# Designing a minibinder against a Butyrivibrio GNAT family acetyltransferase

The target acetyltransferase sequence, possibly a single domain of the protein: MDDNIQDVRPIQKHTFFNFNHYNYGEAFFGSYKGMRYRLARDPLANVIFIPVDQRGEAKLVATVWPEPYAYGQTDPSKMTSCEFEFSEDGFDQAVSWFNDQYEQRIDEWNSDHSVLD

The starting minibinder, 75 residues long: SIESLLKEALSVPSEEIIKYLEELFEEIKNVSEEDRKKVIEELKKIYEKYREELRGDPEALMRLAEVIEEFLQNN

Computed backbone of the complex, before any changes:
Amino acid sequence: MDDNIQDVRPIQKHTFFNFNHYNYGEAFFGSYKGMRYRLARDPLANVIFIPVDQRGEAKLVATVWPEPYAYGQTDPSKMTSCEFEFSEDGFDQAVSWFNDQYEQRIDEWNSDHSVLD
Amino acid sequence: SIESLLKEALSVPSEEIIKYLEELFEEIKNVSEEDRKKVIEELKKIYEKYREELRGDPEALMRLAEVIEEFLQNN
């Protein structure tokens, strides 16, 4: 399959930088049209000073939730998460998963979240 | 010394640190195991300083980490 046709997906891979970014000890946060998201290594740690073969087990954890609140202030019941291998392939799968979550739940992300009502 | 050169890196402007480290690491070969501990400690200080200064530039942060990681894996 020619993945170049898939480059028109709503959320581009370069938005999440690259896989190696997730070795740096920080979670990545963003949003796309009402869907907020987080991608992070679990355990969350800066491992660049540890030899690759000594870094231990890890996963990439992708999380989405509707606006308007931040990750730490959103009711956990509104969050959807998925684990992927901590690898280049797992990173590609996480990006695809974010797009699936956006496209499959678009009415949920586009809902009016006004605090006035 | 390698340690001295790495300590000098803490005074390099943030827009120049990646090039400074790339050039320095091209000249460094055969770091002893004893010196490796000292080098890692200085690299941690460099990384912490410049990740804060480069916080608005994720591509630069990515490149900084790559340059350091490549050096550590080759030495």

The site combines exposed aromatic and polar side chains. The target's Asn20 and Tyr24 are helical, while its Phe17, Glu26, Ile48, Phe49 and Arg55 lie in loops. The binder meets them with helices 3 and 4, which both contact target Phe49.

All structures and outcomes here are computed rather than measured, with each effect judged by comparing predicted interfaces. Each mutant builds on the running best, initially the starting design. Residues belong to the binder unless marked as the target's.

## Around target Phe49 and Tyr24

The first mutant has leucine in place of Ile40, leucine in place of Pro58, valine in place of Ala65 and asparagine in place of Ile68. Ile40 grazes target Phe49, while the other three rest against target Phe17, Tyr24 and Phe49, respectively. Predicted affinity decreases sharply. No reliable pose emerges, but a polar amide is plausibly a poor substitute for isoleucine against an aromatic ring.

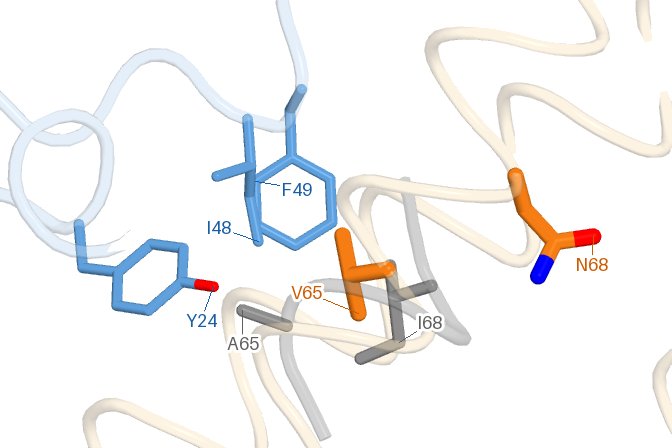
Asparagine in place of Ile68 and valine in place of Ala65 near target Tyr24, Ile48 and Phe49, with old side chains gray, new ones orange and target residues blue. Each close-up shows one of several predicted models, with close polar atoms joined by dashes; only those that persist from model to model count as bonds in the text.

Leucine in place of Ile40 next comes with lysine in place of Leu43. Both sit on helix 3, where Ile40 brushes target Phe49 and Leu43 packs against it. The pair is predicted to be strongly deleterious. The binder cannot be placed with confidence, perhaps because lysine brings charge into a hydrophobic contact.

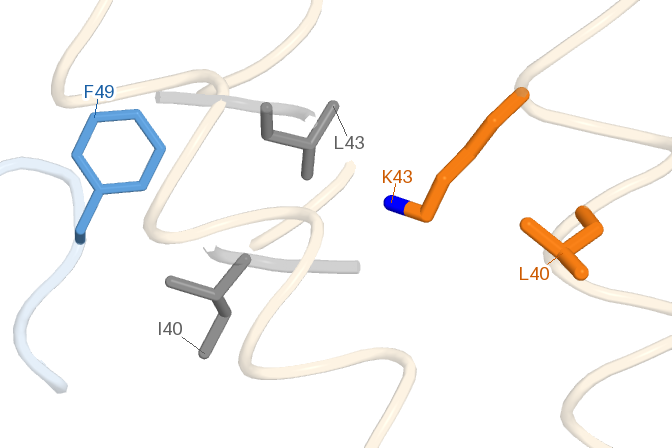
Leucine in place of Ile40 and lysine in place of Leu43 beside target Phe49.

Another mutant puts valine in place of Leu43, lysine in place of Arg51, threonine in place of Glu66 and methionine in place of Gln73. Leu43 contacts target Phe49, and Arg51 forms a salt bridge with target Glu26. Glu66 skims target Asn18, Asn20 and Tyr24, as Gln73 does target Val52 and Arg55. A large decrease in predicted affinity follows. The pose is uncertain, though the shorter side chains at 43 and 51 may reach their partners less well.

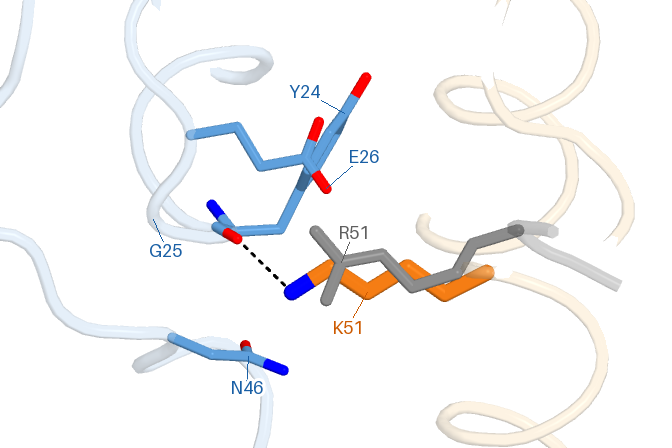
Lysine in place of Arg51 near target Tyr24, Glu26 and Asn46.

Histidine in place of Glu66 and arginine in place of Gln73 alter just those two light contacts on helix 4. This is predicted to be deleterious, though less severely. With no dependable contacts to inspect, one guess is that added positive charge is unwelcome near target Arg55.

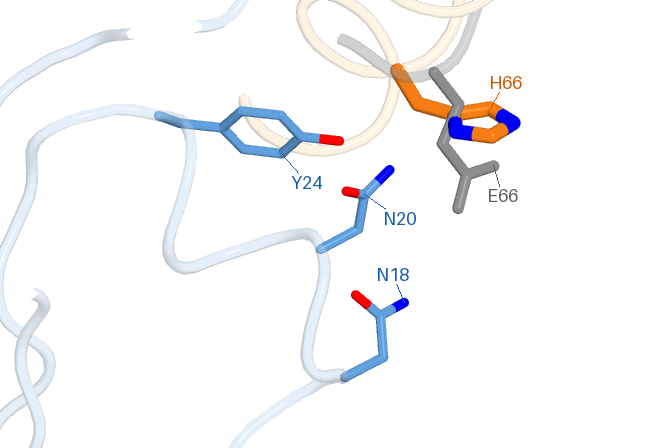
Histidine in place of Glu66 beside target Asn18, Asn20 and Tyr24.

Next come arginine in place of Leu43, which leans on target Phe49, and leucine in place of Met62, which just reaches target Asn18 and Tyr24. Predicted affinity decreases greatly. The complex is poorly defined, and losing leucine's fit at 43 is again a reasonable suspect.

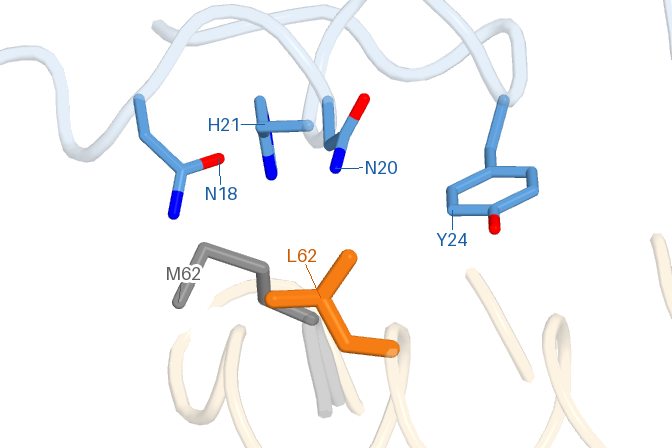
Leucine in place of Met62 among target Asn18, Asn20, His21 and Tyr24.

Methionine in place of Lys44 and lysine in place of Leu72 change two residues that meet target Phe49 from different helices. The predicted effect is strongly deleterious, and no trustworthy pose results. Lys44 shows that a lysine can lie against this ring, but position 72 may leave less room for the charged tip to reach water.

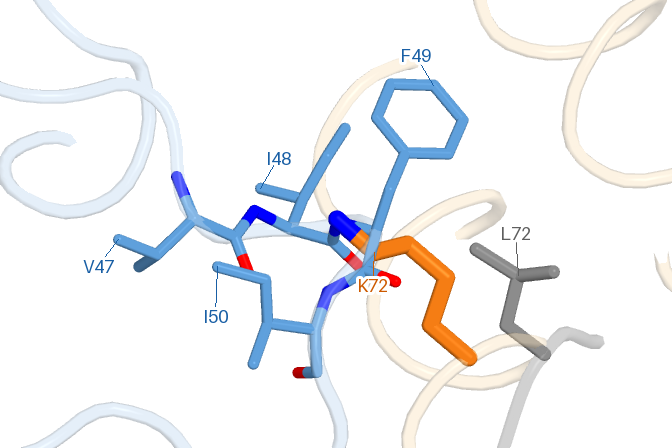
Lysine in place of Leu72 beside target Val47, Ile48, Phe49 and Ile50.

## The ends of helix 4

Histidine in place of Pro58 is paired with aspartate in place of Gln73. Pro58 sits against target Phe17, and Gln73 lightly touches target Val52 and Arg55. Predicted affinity increases greatly, and both changes enter the running best.

His58 keeps the contact with target Phe17 and adds packing and a hydrogen bond to target His21, while Asp73 only grazes target Val52. Elsewhere, Tyr47 gains a hydrogen bond to target Glu26, Leu61 settles against that glutamate, and Met62 meets target His21. Glu69 loses its hydrogen bond to target Asn20. Histidine's ring, able both to pack and to hydrogen-bond, offers a likely explanation, but aspartate may also suit the nearby charge of target Arg55, and neither change is tested alone.

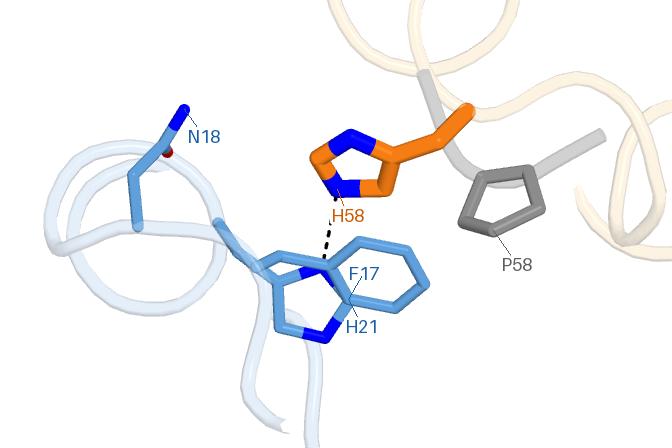
Histidine in place of Pro58 with target Phe17, Asn18 and His21.

## The face of helix 4 and its neighbors

On this new background come arginine in place of Lys44, glutamine in place of Leu61, and arginine in place of both Glu66 and Glu69. Lys44 contacts target Phe49 and Leu61 target Glu26. Glu66 brushes target Tyr24, while Glu69 packs against it and forms a salt bridge with target Arg55. The set is predicted to be highly deleterious. Its placement is unreliable, but repulsion between Arg69 and target Arg55 could contribute.

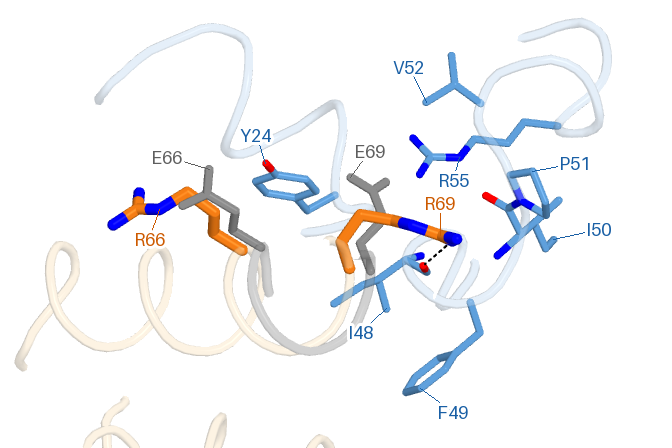
Arginine in place of Glu69 and Glu66 near target Tyr24, Ile48 and Arg55.

The next mutant carries glutamate in place of Lys19, leucine in place of Ile40, lysine in place of Ala65 and histidine in place of Glu66. Lys19, on helix 2, has no consistent target contact, and Ile40 skims target Phe49. Ala65 lies against target Tyr24, which Glu66 only grazes. Predicted affinity decreases steeply. No clear pose appears, possibly because lysine overfills alanine's space.

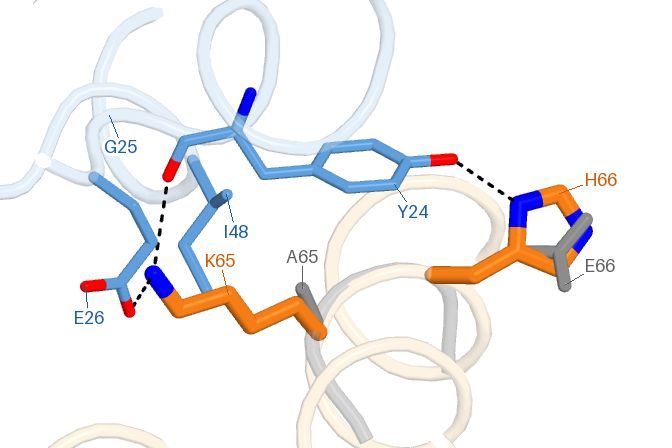
Lysine in place of Ala65 and histidine in place of Glu66 near target Tyr24, Glu26 and Ile48.

Glycine in place of Ser1 accompanies lysine in place of Met62, arginine in place of Ala65 and methionine in place of Glu69. Ser1 makes no lasting contact, whereas the others all touch target Tyr24, with Met62 also meeting target His21 and Glu69 target Arg55. Together they are predicted to be very deleterious. The arrangement is unresolved, although crowding at 65 would fit the valine and lysine mutants too.

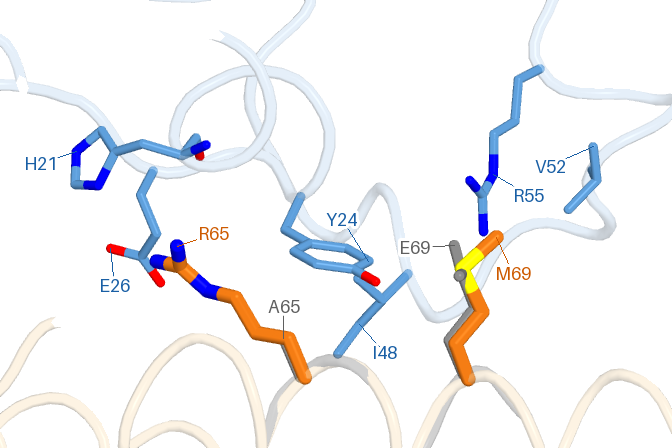
Methionine in place of Glu69 and arginine in place of Ala65 near target Tyr24, Ile48 and Arg55.

Now take leucine in place of Ile40, proline in place of His58, lysine in place of Met62 and arginine in place of Glu66. His58 engages target Phe17 and His21, and Met62 target His21 and Tyr24, while Ile40 and Glu66 brush target Phe49 and Tyr24, respectively. The decrease in predicted affinity is large. New contacts cannot be assigned, but proline cannot supply histidine's hydrogen bond, which may explain part of the loss.

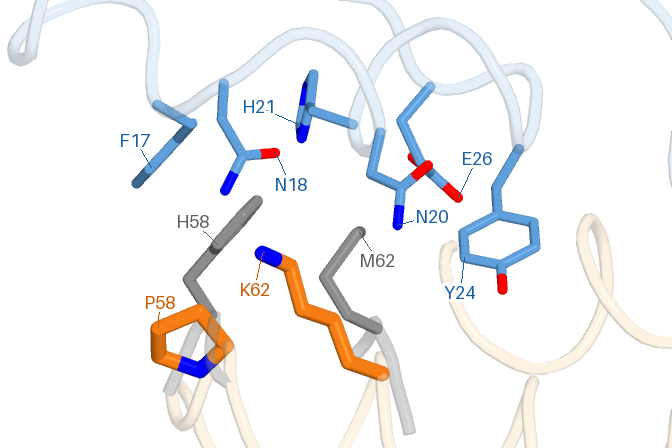
Lysine in place of Met62 and proline in place of His58 near target Phe17, His21 and Tyr24.

Another combination has phenylalanine in place of both Leu61 and Leu72, glutamine in place of Glu66 and valine in place of Asp73. The leucines rest on target Glu26 and Phe49, and the acidic residues skim target Tyr24 and Val52. It is predicted to be strongly deleterious. Rigid rings may fit poorly where the leucines sit, though there is no convincing pose to check.

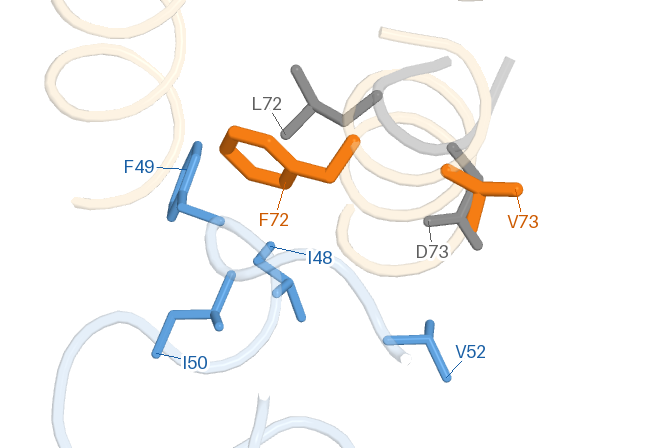
Phenylalanine in place of Leu72 and valine in place of Asp73 beside target Ile48, Phe49 and Val52.

Proline in place of His58 and isoleucine in place of Met62 change the pair that covers target Phe17, His21 and Tyr24. Predicted affinity decreases sharply. The binding geometry is uncertain, and the cause could be the missing histidine, isoleucine's branching near the backbone, or both.

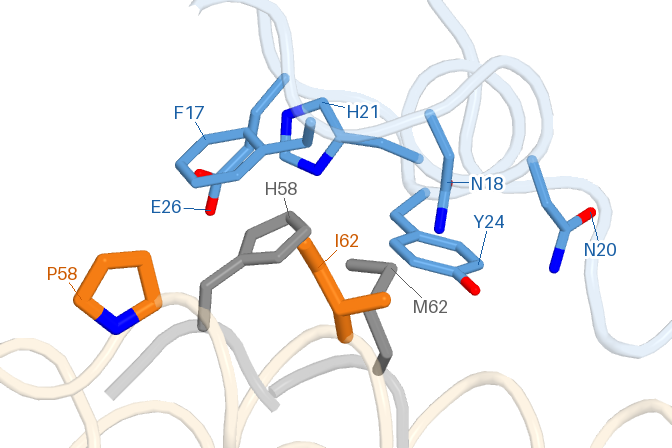
Isoleucine in place of Met62 and proline in place of His58 near target Phe17, His21 and Tyr24.

## Between target Tyr24 and the Phe49 loop

Phenylalanine in place of Leu43 comes with glutamine in place of Glu69. In the running best, Leu43 only brushes target Phe49, while Glu69 contacts target Tyr24 and pairs with target Arg55. This mutant is predicted to be highly deleterious. No secure pose separates the two effects, but every mutant replacing Leu43 fares badly, which casts suspicion on the phenylalanine.

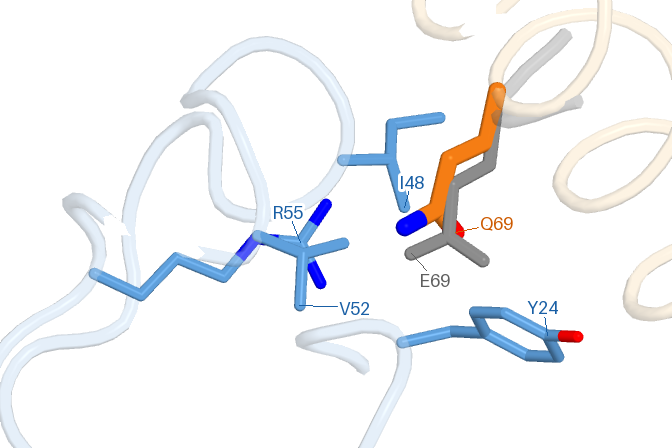
Glutamine in place of Glu69 among target Tyr24, Ile48, Val52 and Arg55.

Consider phenylalanine in place of Lys44, tyrosine in place of Leu61, leucine in place of Met62 and threonine in place of Leu72. Lys44 and Leu72 lie against target Phe49, Leu61 against target Glu26, and Met62 against target His21 and Tyr24. Predicted affinity decreases by a wide margin. The binder's position is in doubt, but threonine may cover target Phe49 poorly, and the new rings may crowd their neighbors.

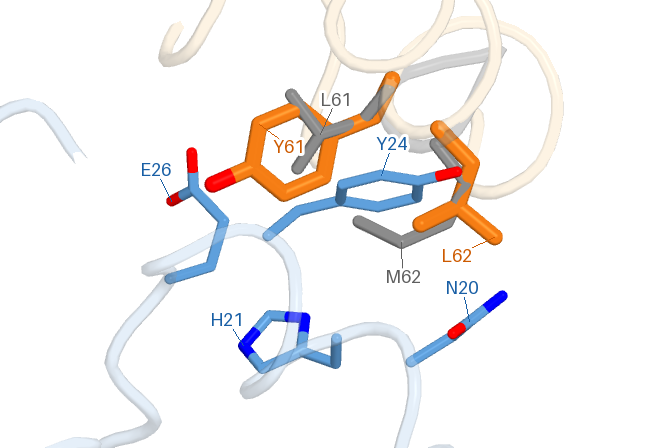
Leucine in place of Met62 and tyrosine in place of Leu61 near target His21, Tyr24 and Glu26.

Tryptophan in place of Tyr47 is combined with asparagine in place of Met62, glutamine in place of Glu69 and methionine in place of Leu72. Tyr47 hydrogen-bonds to target Glu26 and lies against target Ile48 and Phe49. Met62 touches target His21 and Tyr24, Glu69 target Tyr24 and Arg55, and Leu72 target Phe49. The combination is predicted to be beneficial, and all four changes join the running best.

Trp47 spans target Tyr24, Ile48 and Phe49, and Met72 keeps the contact with that phenylalanine. Asn62 rests against target Asn18, hydrogen-bonds to target Asn20 and makes a backbone hydrogen bond with target Tyr24. Gln69 hydrogen-bonds to target Asn20 and Arg55 and packs against target Ile48.

Unchanged residues adjust too. Leu61 trades its packing against target Glu26 for a backbone hydrogen bond with target Tyr24. Asp73 packs against target Val52 and hydrogen-bonds to its backbone, while His58 loses its packing and hydrogen bond with target His21. The broader ring and the amides, which both donate and accept hydrogen bonds, probably outweigh the losses, though no single change can take the credit.

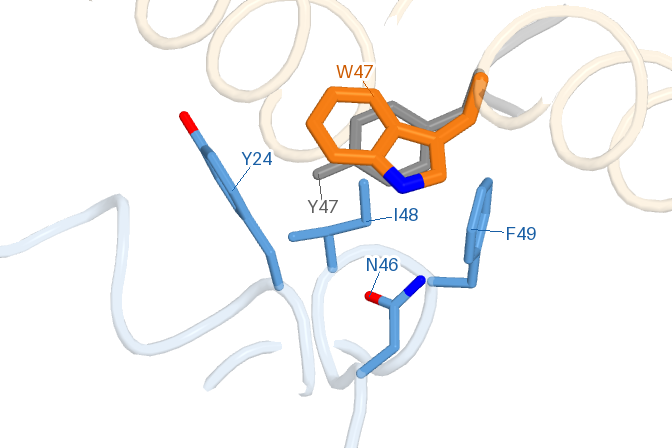
Tryptophan in place of Tyr47 with target Tyr24, Asn46, Ile48 and Phe49.

## The whole interface

That mutant is the overall best, with a confidently modelled interface and a large increase in predicted affinity over the start. It carries Trp47, His58, Asn62, Gln69, Met72 and Asp73.

Its sequence: SIESLLKEALSVPSEEIIKYLEELFEEIKNVSEEDRKKVIEELKKIWEKYREELRGDHEALNRLAEVIQEFMDNN

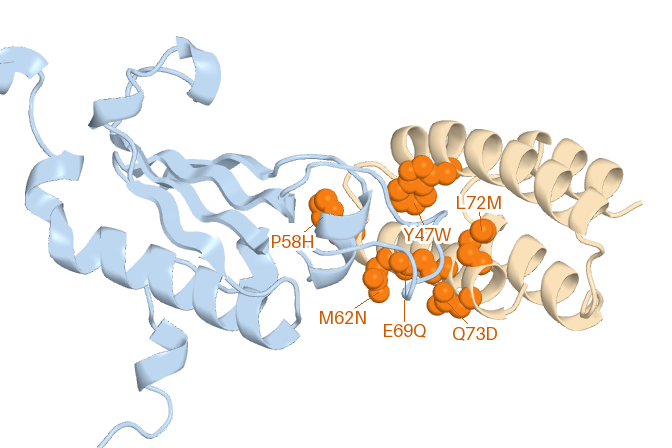
The final complex, with the target pale blue, the binder pale orange and side chains that differ from the start shown as orange spheres.

The predictions favor nonpolar packing around target Phe49: leucine at 43, the hydrocarbon stem of Lys44, a large aromatic at 47, isoleucine at 68, and leucine or methionine at 72. They also favor a small Ala65 against target Tyr24 and His58 against target Phe17. Polar partners complete the interface, with Arg51 opposite target Glu26, amides at 62 and 69 sharing target Asn20, Gln69 also reaching target Arg55, and Asp73 at the backbone of target Val52.

Because changes always come in groups, the cautions are inferences. The predictions argue against replacing Leu43, enlarging Ala65, restoring Pro58, putting polar side chains at 68 or 72, and adding positive charge along the binding face of helix 4.